# Fitting a nanobody to a mixed hydrophobic and charged site

A site that mixes exposed hydrophobic side chains with charges of both signs poses a double problem: a binder must cover the nonpolar surface without stripping water from charged groups and leaving them unpaired. The DUF2789 domain-containing protein from Rhodocyclales presented such a site, formed by helices and adjoining loops. All structures here were computed models, and all binding outcomes were predictions drawn from them.

Target sequence: MKHVNRSLEDLFAQLGLKSDHESIEQFIAQHHPIPNEVALYRATIWTPAQRTFLKEEIIGDGEWALAIDELNRRLH

Starting nanobody: QVQLQESGGGLVQAGGSLRLSCATSTHLSSKYLIAWFRQAPGKEREFVAVLFLSSGDTDYANSVKNRFTISRDNAKNTVYLQMNSLKPEDTAVYYCAASLDWLWIGRPRRYDNWGQGTQVTVSS

Co-folded model of the target and the binder:
């Protein structure tokens, strides 16, 4: 069975956000930068549900790792 | 390189309490996080708790939430894990670890500095 790498677009959709390229760029531009000493999932930009999802995927070492790495890099 | 040493392990009856200590060789910069992991026989190391030194924020594995508390004493360069309402399932070698990686807090491979571990055995 093939593993499908989750894209940043897929992550935005999972978070309930508009996930087309332009919307992703606008989101990043609006919230960048998060202070370096603030962990991604603890940033104040997330709803409680979004924070819970990110935390569980970060702790659980899930299939979203590459997309979460990219989001972290883009927002910090 | 930061050196870490755990202490405080031992044998305790179910329902009991124990406090683990993680002494660091030097005062740690606020850029570090300190985490506790545990490893039961035949199992992989699993995340237990984390303390972000900059903010004092903490997080816990669901299995220990509301029973374990991570804290620190800056004056003694020591991080603690207070373990209450212990269960036989908590039996493991407990390790403290330090990292500068604020993203992947639950991944043992993201921690560069580890203690030797301290055995906790919870009898029924």
């Amino acid at each position: 069975m093939k593993h499908v790498n989750r894209s940043l677009e897929d992550l935005f959709a999972q978070l309930g956000l508009k996930s087309d390229h332009e919307s992703i760029e606008q989101f990043i531009a609006q919230h960048h930068p998060i202070p370096n000493e603030v962990a991604l999932y603890r940033a104040t930009i997330w709803t409680p549900a979004q924070r819970t999802f990110l935390k569980e995927e970060i702790i659980g070492d899930g299939e979203w790792a590459l997309a979460i790495d990219e989001l972290n890099r883009r927002l910090h | 390189q930061v050196q870490l040493q755990e202490s405080g392990g031992g044998l305790v009856q179910a329902g009991g309490s124990l406090r683990l200590s993680c002494a660091t060789s030097t005062h740690l910069s606020s850029k570090y996080l300190i985490a506790w992991f545990r490893q039961a026989p035949g199992k992989e190391r699993e995340f237990v708790a984390v303390l972000f030194l900059s903010s004092g924020d903490t997080d816990y594995a669901n299995s220990v939430k509301n029973r374990f508390t991570i804290s620190r004493d800056n004056a003694k360069n020591t991080v603690y894990l207070q373990m209450n309402s212990l269960k036989p399932e908590d039996t493991a070698v407990y390790y403290c670890a330090a990292s500068l990686d604020w993203l992947w807090i639950g991944r043992p491979r993201r921690y560069d500095n580890w203690g030797q571990g301290t055995q906790v055995t919870v009898s029924s």

Residues were numbered sequentially along each chain, not by an antibody convention. Each design was built from the best design so far and compared with it.

## CDR2 charges and the CDR3 loop

Asp57Gly, in the binder's CDR2 loop, left the modelled interaction about as strong as before. The aspartate had formed a salt bridge with target Arg42, which glycine only grazed. A new hydrogen bond from the backbone of binder Thr58 to that arginine may have offset the loss. The starting design was retained.

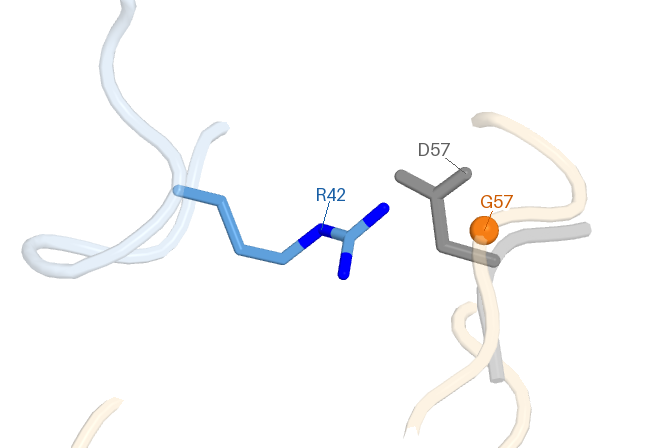
Asp57Gly beside target Arg42, with the old side chain in gray, the new residue in orange and the target in blue. In every panel, a dashed line is a polar contact in that particular model; only those that persist from model to model count as bonds in the text.

Ile105Leu/Gly106His, in CDR3, made the modelled interaction much weaker. Binder Ile105 had rested against target Tyr41 and Ile59, while the glycine skimmed target Ile58 and Ile59. The variant could not be placed reliably, so leucine's different branching and histidine's bulk both remained possible causes. Neither was kept.

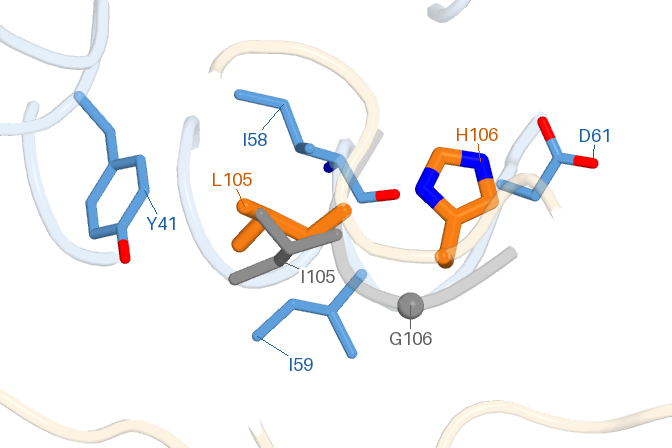
Ile105Leu/Gly106His with target Tyr41, Ile58, Ile59 and Asp61.

With Leu103Gln in CDR3, the modelled interaction weakened. Leucine had reached target Leu40, Ile58, Ile68, Asp69 and Asn72, whereas glutamine held only Asn72. A polar amide probably suited this largely aliphatic patch poorly, since burying it costs hydrogen bonds to water. Leucine stayed.

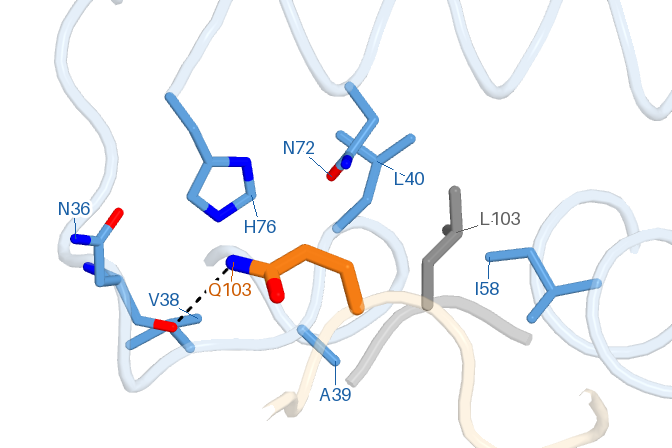
Leu103Gln among target residues including Leu40, Ile58 and Asn72.

Ile105Tyr weakened the modelled interaction greatly and was discarded. No trustworthy arrangement of the complex emerged, though a long aromatic side chain plausibly fitted badly where compact isoleucine had met target Tyr41 and Ile59.

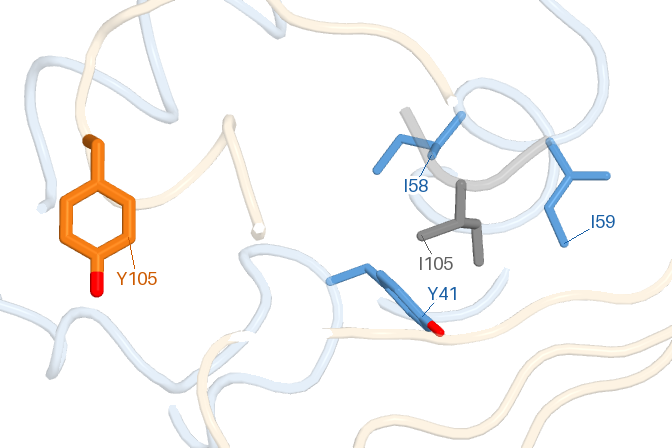
Ile105Tyr laid onto the earlier design's pose, with target Tyr41, Ile58 and Ile59.

Further along CDR3, Arg107Tyr gave a weaker modelled interaction and was set aside. Arginine had formed a salt bridge with target Asp61. The variant's geometry was uncertain, but neutral tyrosine could not supply that charge pairing, a likely reason for the decline.

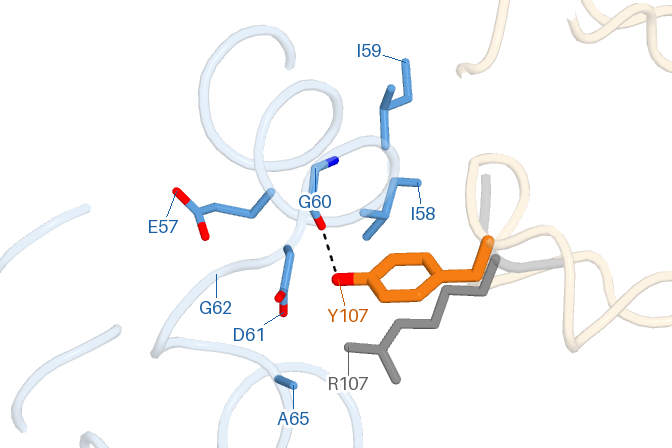
Arg107Tyr near target residues including Ile58, Ile59 and Asp61.

The CDR2 pair Asp57Trp/Asp59Trp left the modelled interaction far weaker and was rejected. Both aspartates had paired with target Arg42, and binder Asp59 had also engaged target Lys55 and Tyr41. Bulky neutral rings presumably suited this basic patch badly, although there was no dependable structure and neither substitution could be singled out.

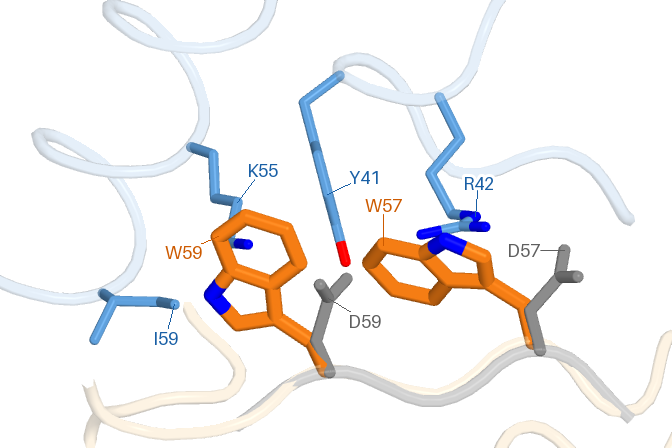
Asp57Trp/Asp59Trp laid onto the earlier design's pose, with target Tyr41, Arg42, Lys55 and Ile59.

Under Asp59Glu, the modelled interaction became weaker. Aspartate had hydrogen-bonded to target Tyr41 and formed salt bridges with target Arg42 and Lys55. Glutamate kept the charge but added a methylene group, suggesting that reach mattered too, though the new contacts could not be established. The starting design remained the best so far.

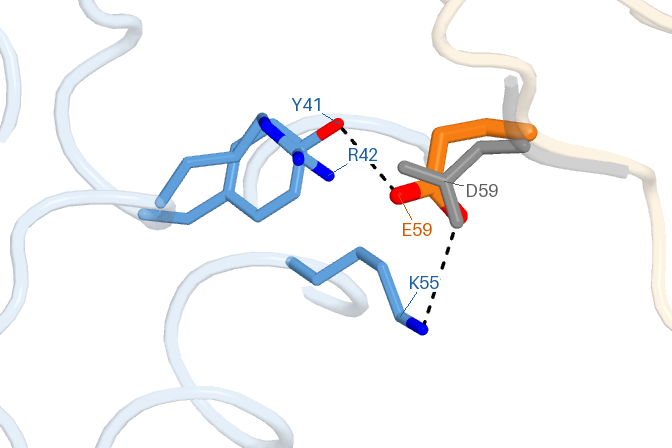
Asp59Glu with target Tyr41, Arg42 and Lys55.

## The periphery and the CDR3 tryptophans

Thr58Ser/Arg110Val, in CDR2 and CDR3 respectively, strengthened the modelled interaction. Serine, like threonine before it, only brushed target Arg42, and neither residue at binder position 110 touched the target consistently. The contacts did not explain the gain, and neither substitution could be credited alone. Both were carried forward in the new best design so far.

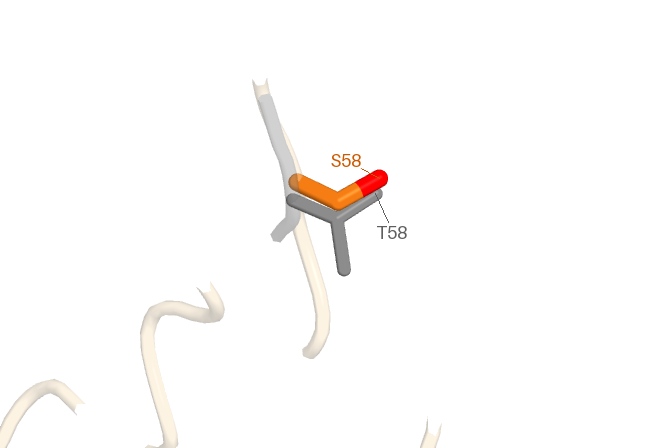
Thr58Ser, with no target residue close enough to be drawn.

Lys31Ser/Trp104Phe, spanning CDR1 and CDR3, produced a far weaker modelled interaction and was dropped. Binder Lys31 had made no lasting target contact. The tryptophan had lain against target Ile58, Ala65, Ile68 and Asp69 and hydrogen-bonded to that aspartate. Phenylalanine's smaller ring and lack of a donor offered a possible explanation, but the complex was poorly defined and the substitutions came together.

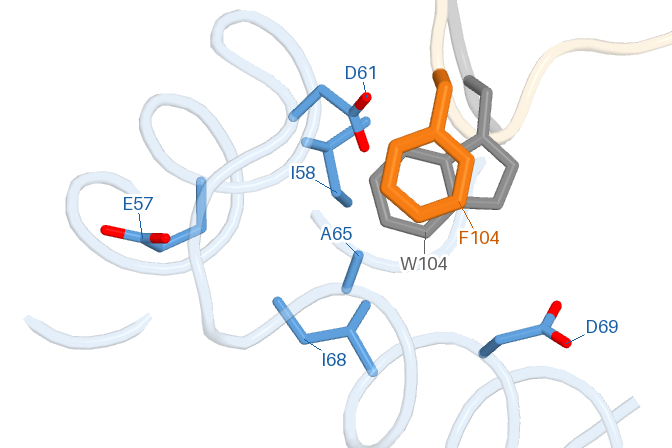
Trp104Phe with target residues including Ile58, Ala65, Ile68 and Asp69.

After Ser54Asp/Trp104Lys, the modelled interaction was much weaker, and neither change was kept. Binder Ser54, in CDR2, had just reached target Glu37, so aspartate there risked repulsion. Lysine might have paired with target Asp69 but lacked tryptophan's broad, flat face. Without a reliable structure, both ideas remained conjecture.

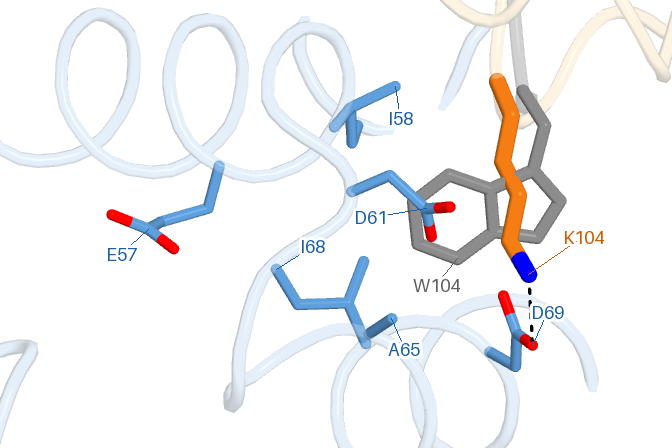
Trp104Lys with target residues including Ile58, Asp61, Ile68 and Asp69.

Trp102Leu/Trp104Phe sharply weakened the modelled interaction and was not adopted. Binder Trp102 had leaned on target Glu37 and Val38, so this design shrank side chains facing both a target loop and the helical patch. Its placement was uncertain, and this comparison alone could not apportion the loss.

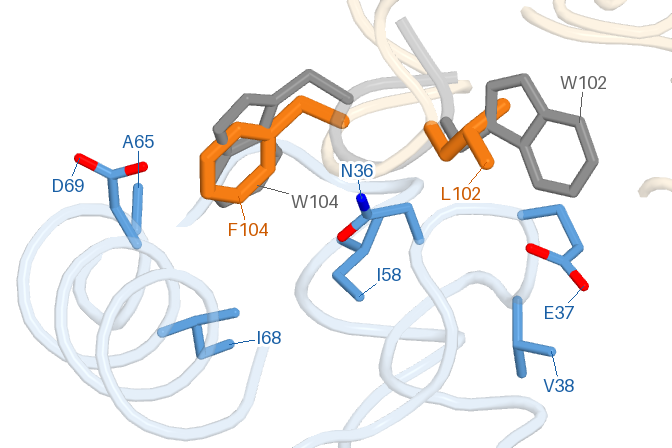
Trp102Leu/Trp104Phe with target residues including Glu37, Val38, Ile58 and Asp69.

Trp102Leu by itself made the modelled interaction stronger and joined the best design so far. Leucine kept the contact with target Glu37 and exchanged target Val38 for Ala39, perhaps settling more easily against this loop. Because the preceding design differed from this one only by Trp104Phe, that substitution accounted for the large gap between them.

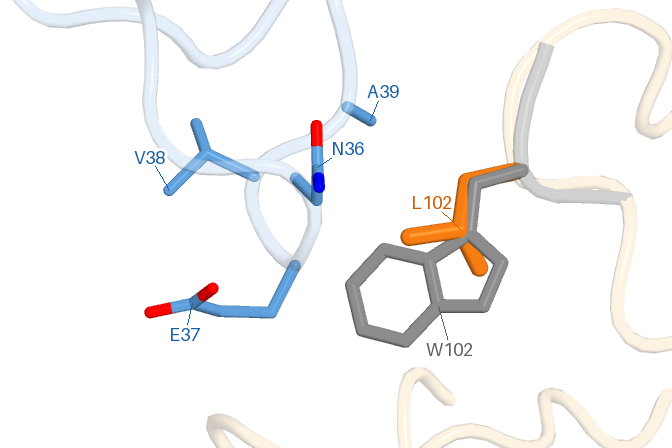
Trp102Leu beside target Asn36, Glu37, Val38 and Ala39.

## The surfaces around target Tyr41 and Ile59

Phe52Leu/Leu103Phe, in CDR2 and CDR3, yielded a much weaker modelled interaction and was discarded. Binder Phe52 had covered target Ala39, Tyr41 and Arg42, while binder Leu103 met target Leu40, Ile58, Ile68 and Asn72. Both positions stayed hydrophobic, suggesting that shape mattered at one or both, but no credible structure showed which.

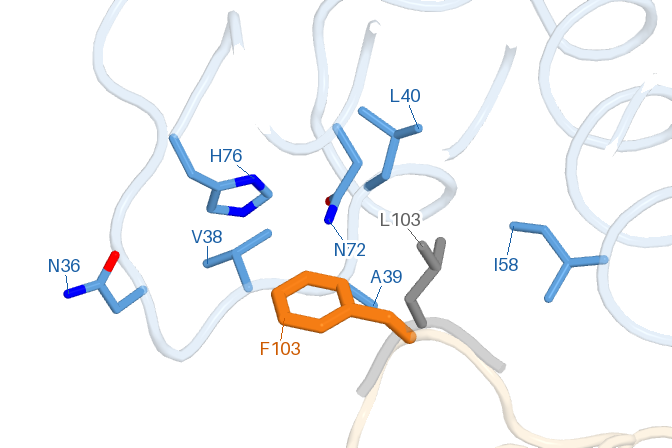
Leu103Phe among target residues including Leu40, Ile58 and Asn72.

With Gly106Ala in CDR3, the modelled interaction grew stronger. Glycine had scarcely reached target Ile59, whereas alanine sat against it, and binder Trp104 gained contact with target Asp61. The added methyl group probably filled a small gap and may also have restrained the loop. Alanine was carried forward.

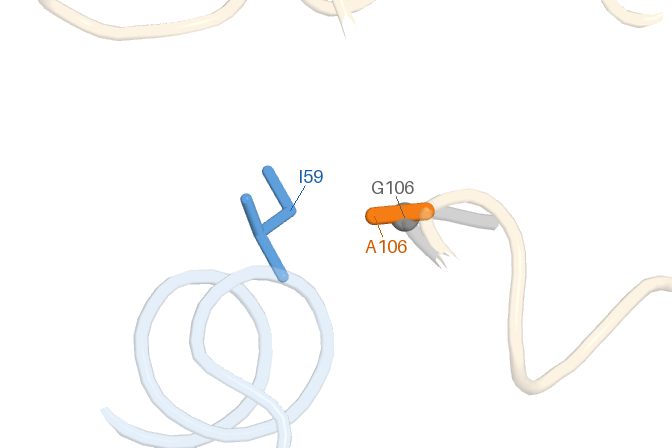
Gly106Ala beside target Ile59.

In CDR2, Asp59Tyr greatly weakened the modelled interaction. Tyrosine still touched target Tyr41 and Lys55, but the hydrogen bond to Tyr41 and the salt bridges to target Arg42 and Lys55 disappeared. Binder Ile105 also lost contact with target Tyr41. Together with the glutamate result, this suggested a preference for a short acidic side chain, and aspartate stayed.

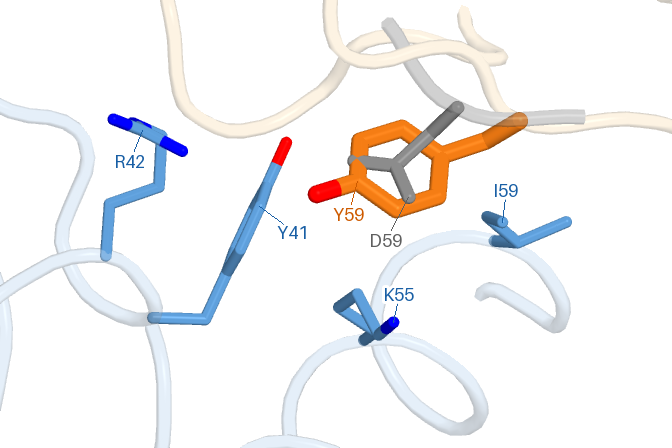
Asp59Tyr with target Tyr41, Arg42, Lys55 and Ile59.

Arg107Tyr, repeated on the updated design, made the modelled interaction far weaker. Arginine had both lain against target Asp61 and formed a salt bridge with it. Tyrosine merely skirted target Ile58, Ile59 and Asp61, and binder Trp104 lost its contact with that aspartate. Charge pairing again seemed important, and arginine was retained.

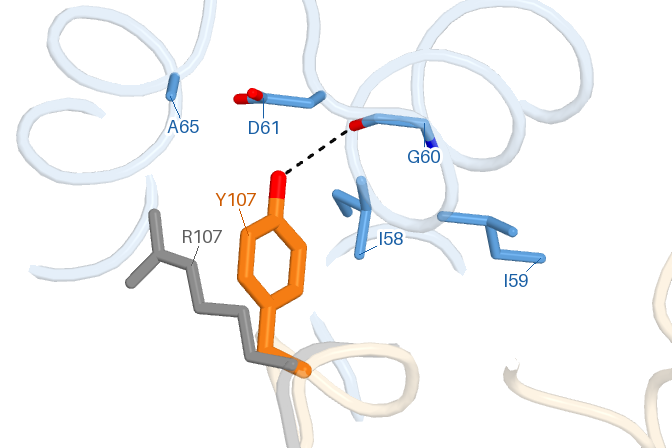
Arg107Tyr with target Ile58, Ile59, Gly60, Asp61 and Ala65.

The CDR3 pair Leu102Val/Ala106Phe led to a much weaker modelled interaction and was rejected. Valine preserved leucine's contacts with target Glu37 and Ala39. Phenylalanine spread beyond target Ile59 to Tyr41, Lys55 and Ile58, but binder Trp104 lost target Asp61 and binder Ile105 lost target Ile59. The ring may have displaced its neighbours, although valine's contribution could not be separated.

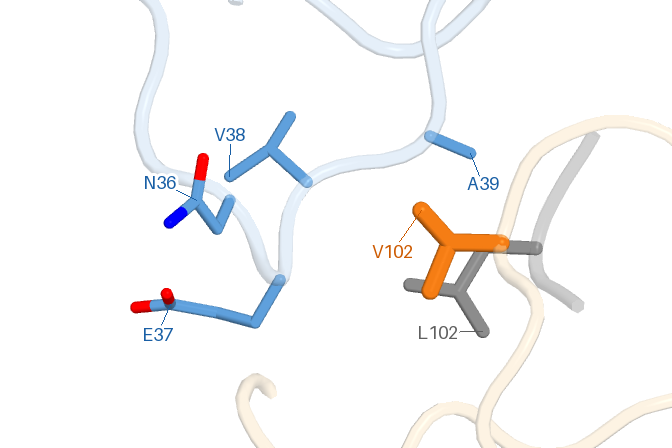
Leu102Val beside target Asn36, Glu37, Val38 and Ala39.

Phe52Ile/Ile105Val left the modelled interaction far weaker and was not kept. At binder position 52, isoleucine only grazed target Ala39, Tyr41 and Arg42, which the ring had covered. At position 105, valine lost target Tyr41 and hardly reached target Ile59. Both smaller side chains apparently left loose packing, with unknown shares in the loss.

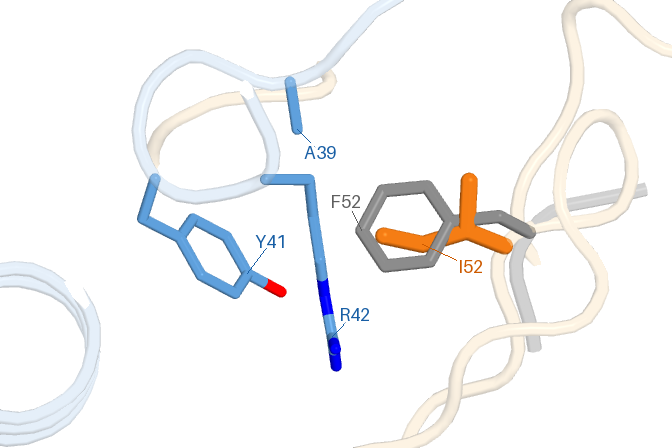
Phe52Ile with target Ala39, Tyr41 and Arg42.

When Ile105Tyr was applied to the updated design, the modelled interaction became much weaker. Tyrosine kept isoleucine's contacts with target Tyr41 and Ile59 and added target Ile58, while binder Ser54 gained a hydrogen bond to the backbone of target Glu37. However, the binder's framework Phe47 lost target Ile59, and binder Asp59 lost both its packing against target Tyr41 and its salt bridge with target Arg42. Accommodating the ring seemed to cost more than it gained, and isoleucine stayed.

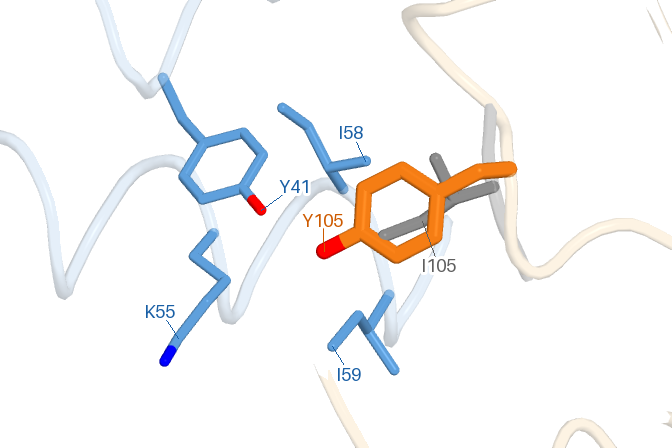
Ile105Tyr with target Tyr41, Lys55, Ile58 and Ile59.

## The whole interface

The best design overall carried Thr58Ser/Trp102Leu/Gly106Ala/Arg110Val. Its modelled interaction was far stronger than the starting nanobody's, and its interface was predicted with moderate confidence.

Final sequence: QVQLQESGGGLVQAGGSLRLSCATSTHLSSKYLIAWFRQAPGKEREFVAVLFLSSGDSDYANSVKNRFTISRDNAKNTVYLQMNSLKPEDTAVYYCAASLDLLWIARPRVYDNWGQGTQVTVSS

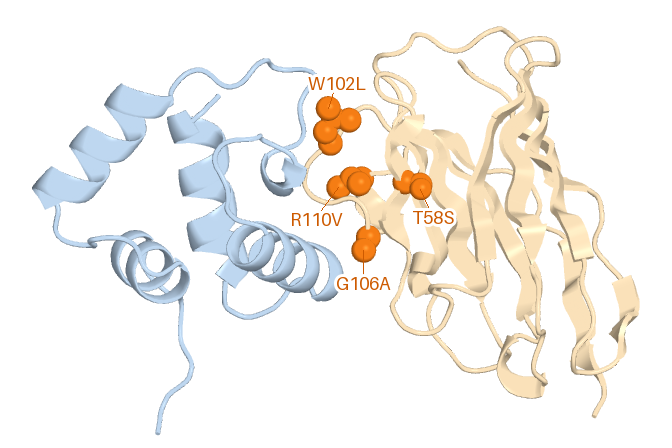
The final complex, with the target in pale blue, the binder in pale orange and side chains that differ from the start as orange spheres.

The predictions favored a closely fitted hydrophobic centre in the binder's CDR3: leucine at 103 against target Leu40, Ile58 and Ile68, tryptophan at 104 offering a broad ring and a hydrogen bond to target Asp69, and isoleucine at 105 against target Tyr41 and Ile59. Beside these, they preferred leucine to tryptophan at 102 and alanine to glycine at 106. Binder Phe47 and Phe52 supplied aromatic packing, though neither was varied alone, and Thr58Ser/Arg110Val was supported only as a pair.

Around that centre, the predictions favored complementary charges: a short aspartate at binder position 59 for target Arg42 and Lys55, and arginine at 107 for target Asp61. Binder Asp57 tolerated glycine. They disfavored lengthening the acid at 59, replacing the charge at 59 or 107 with tyrosine, and placing glutamine at 103, phenylalanine at 104 or tyrosine at 105. Added bulk was favored where it left the neighbouring contacts intact.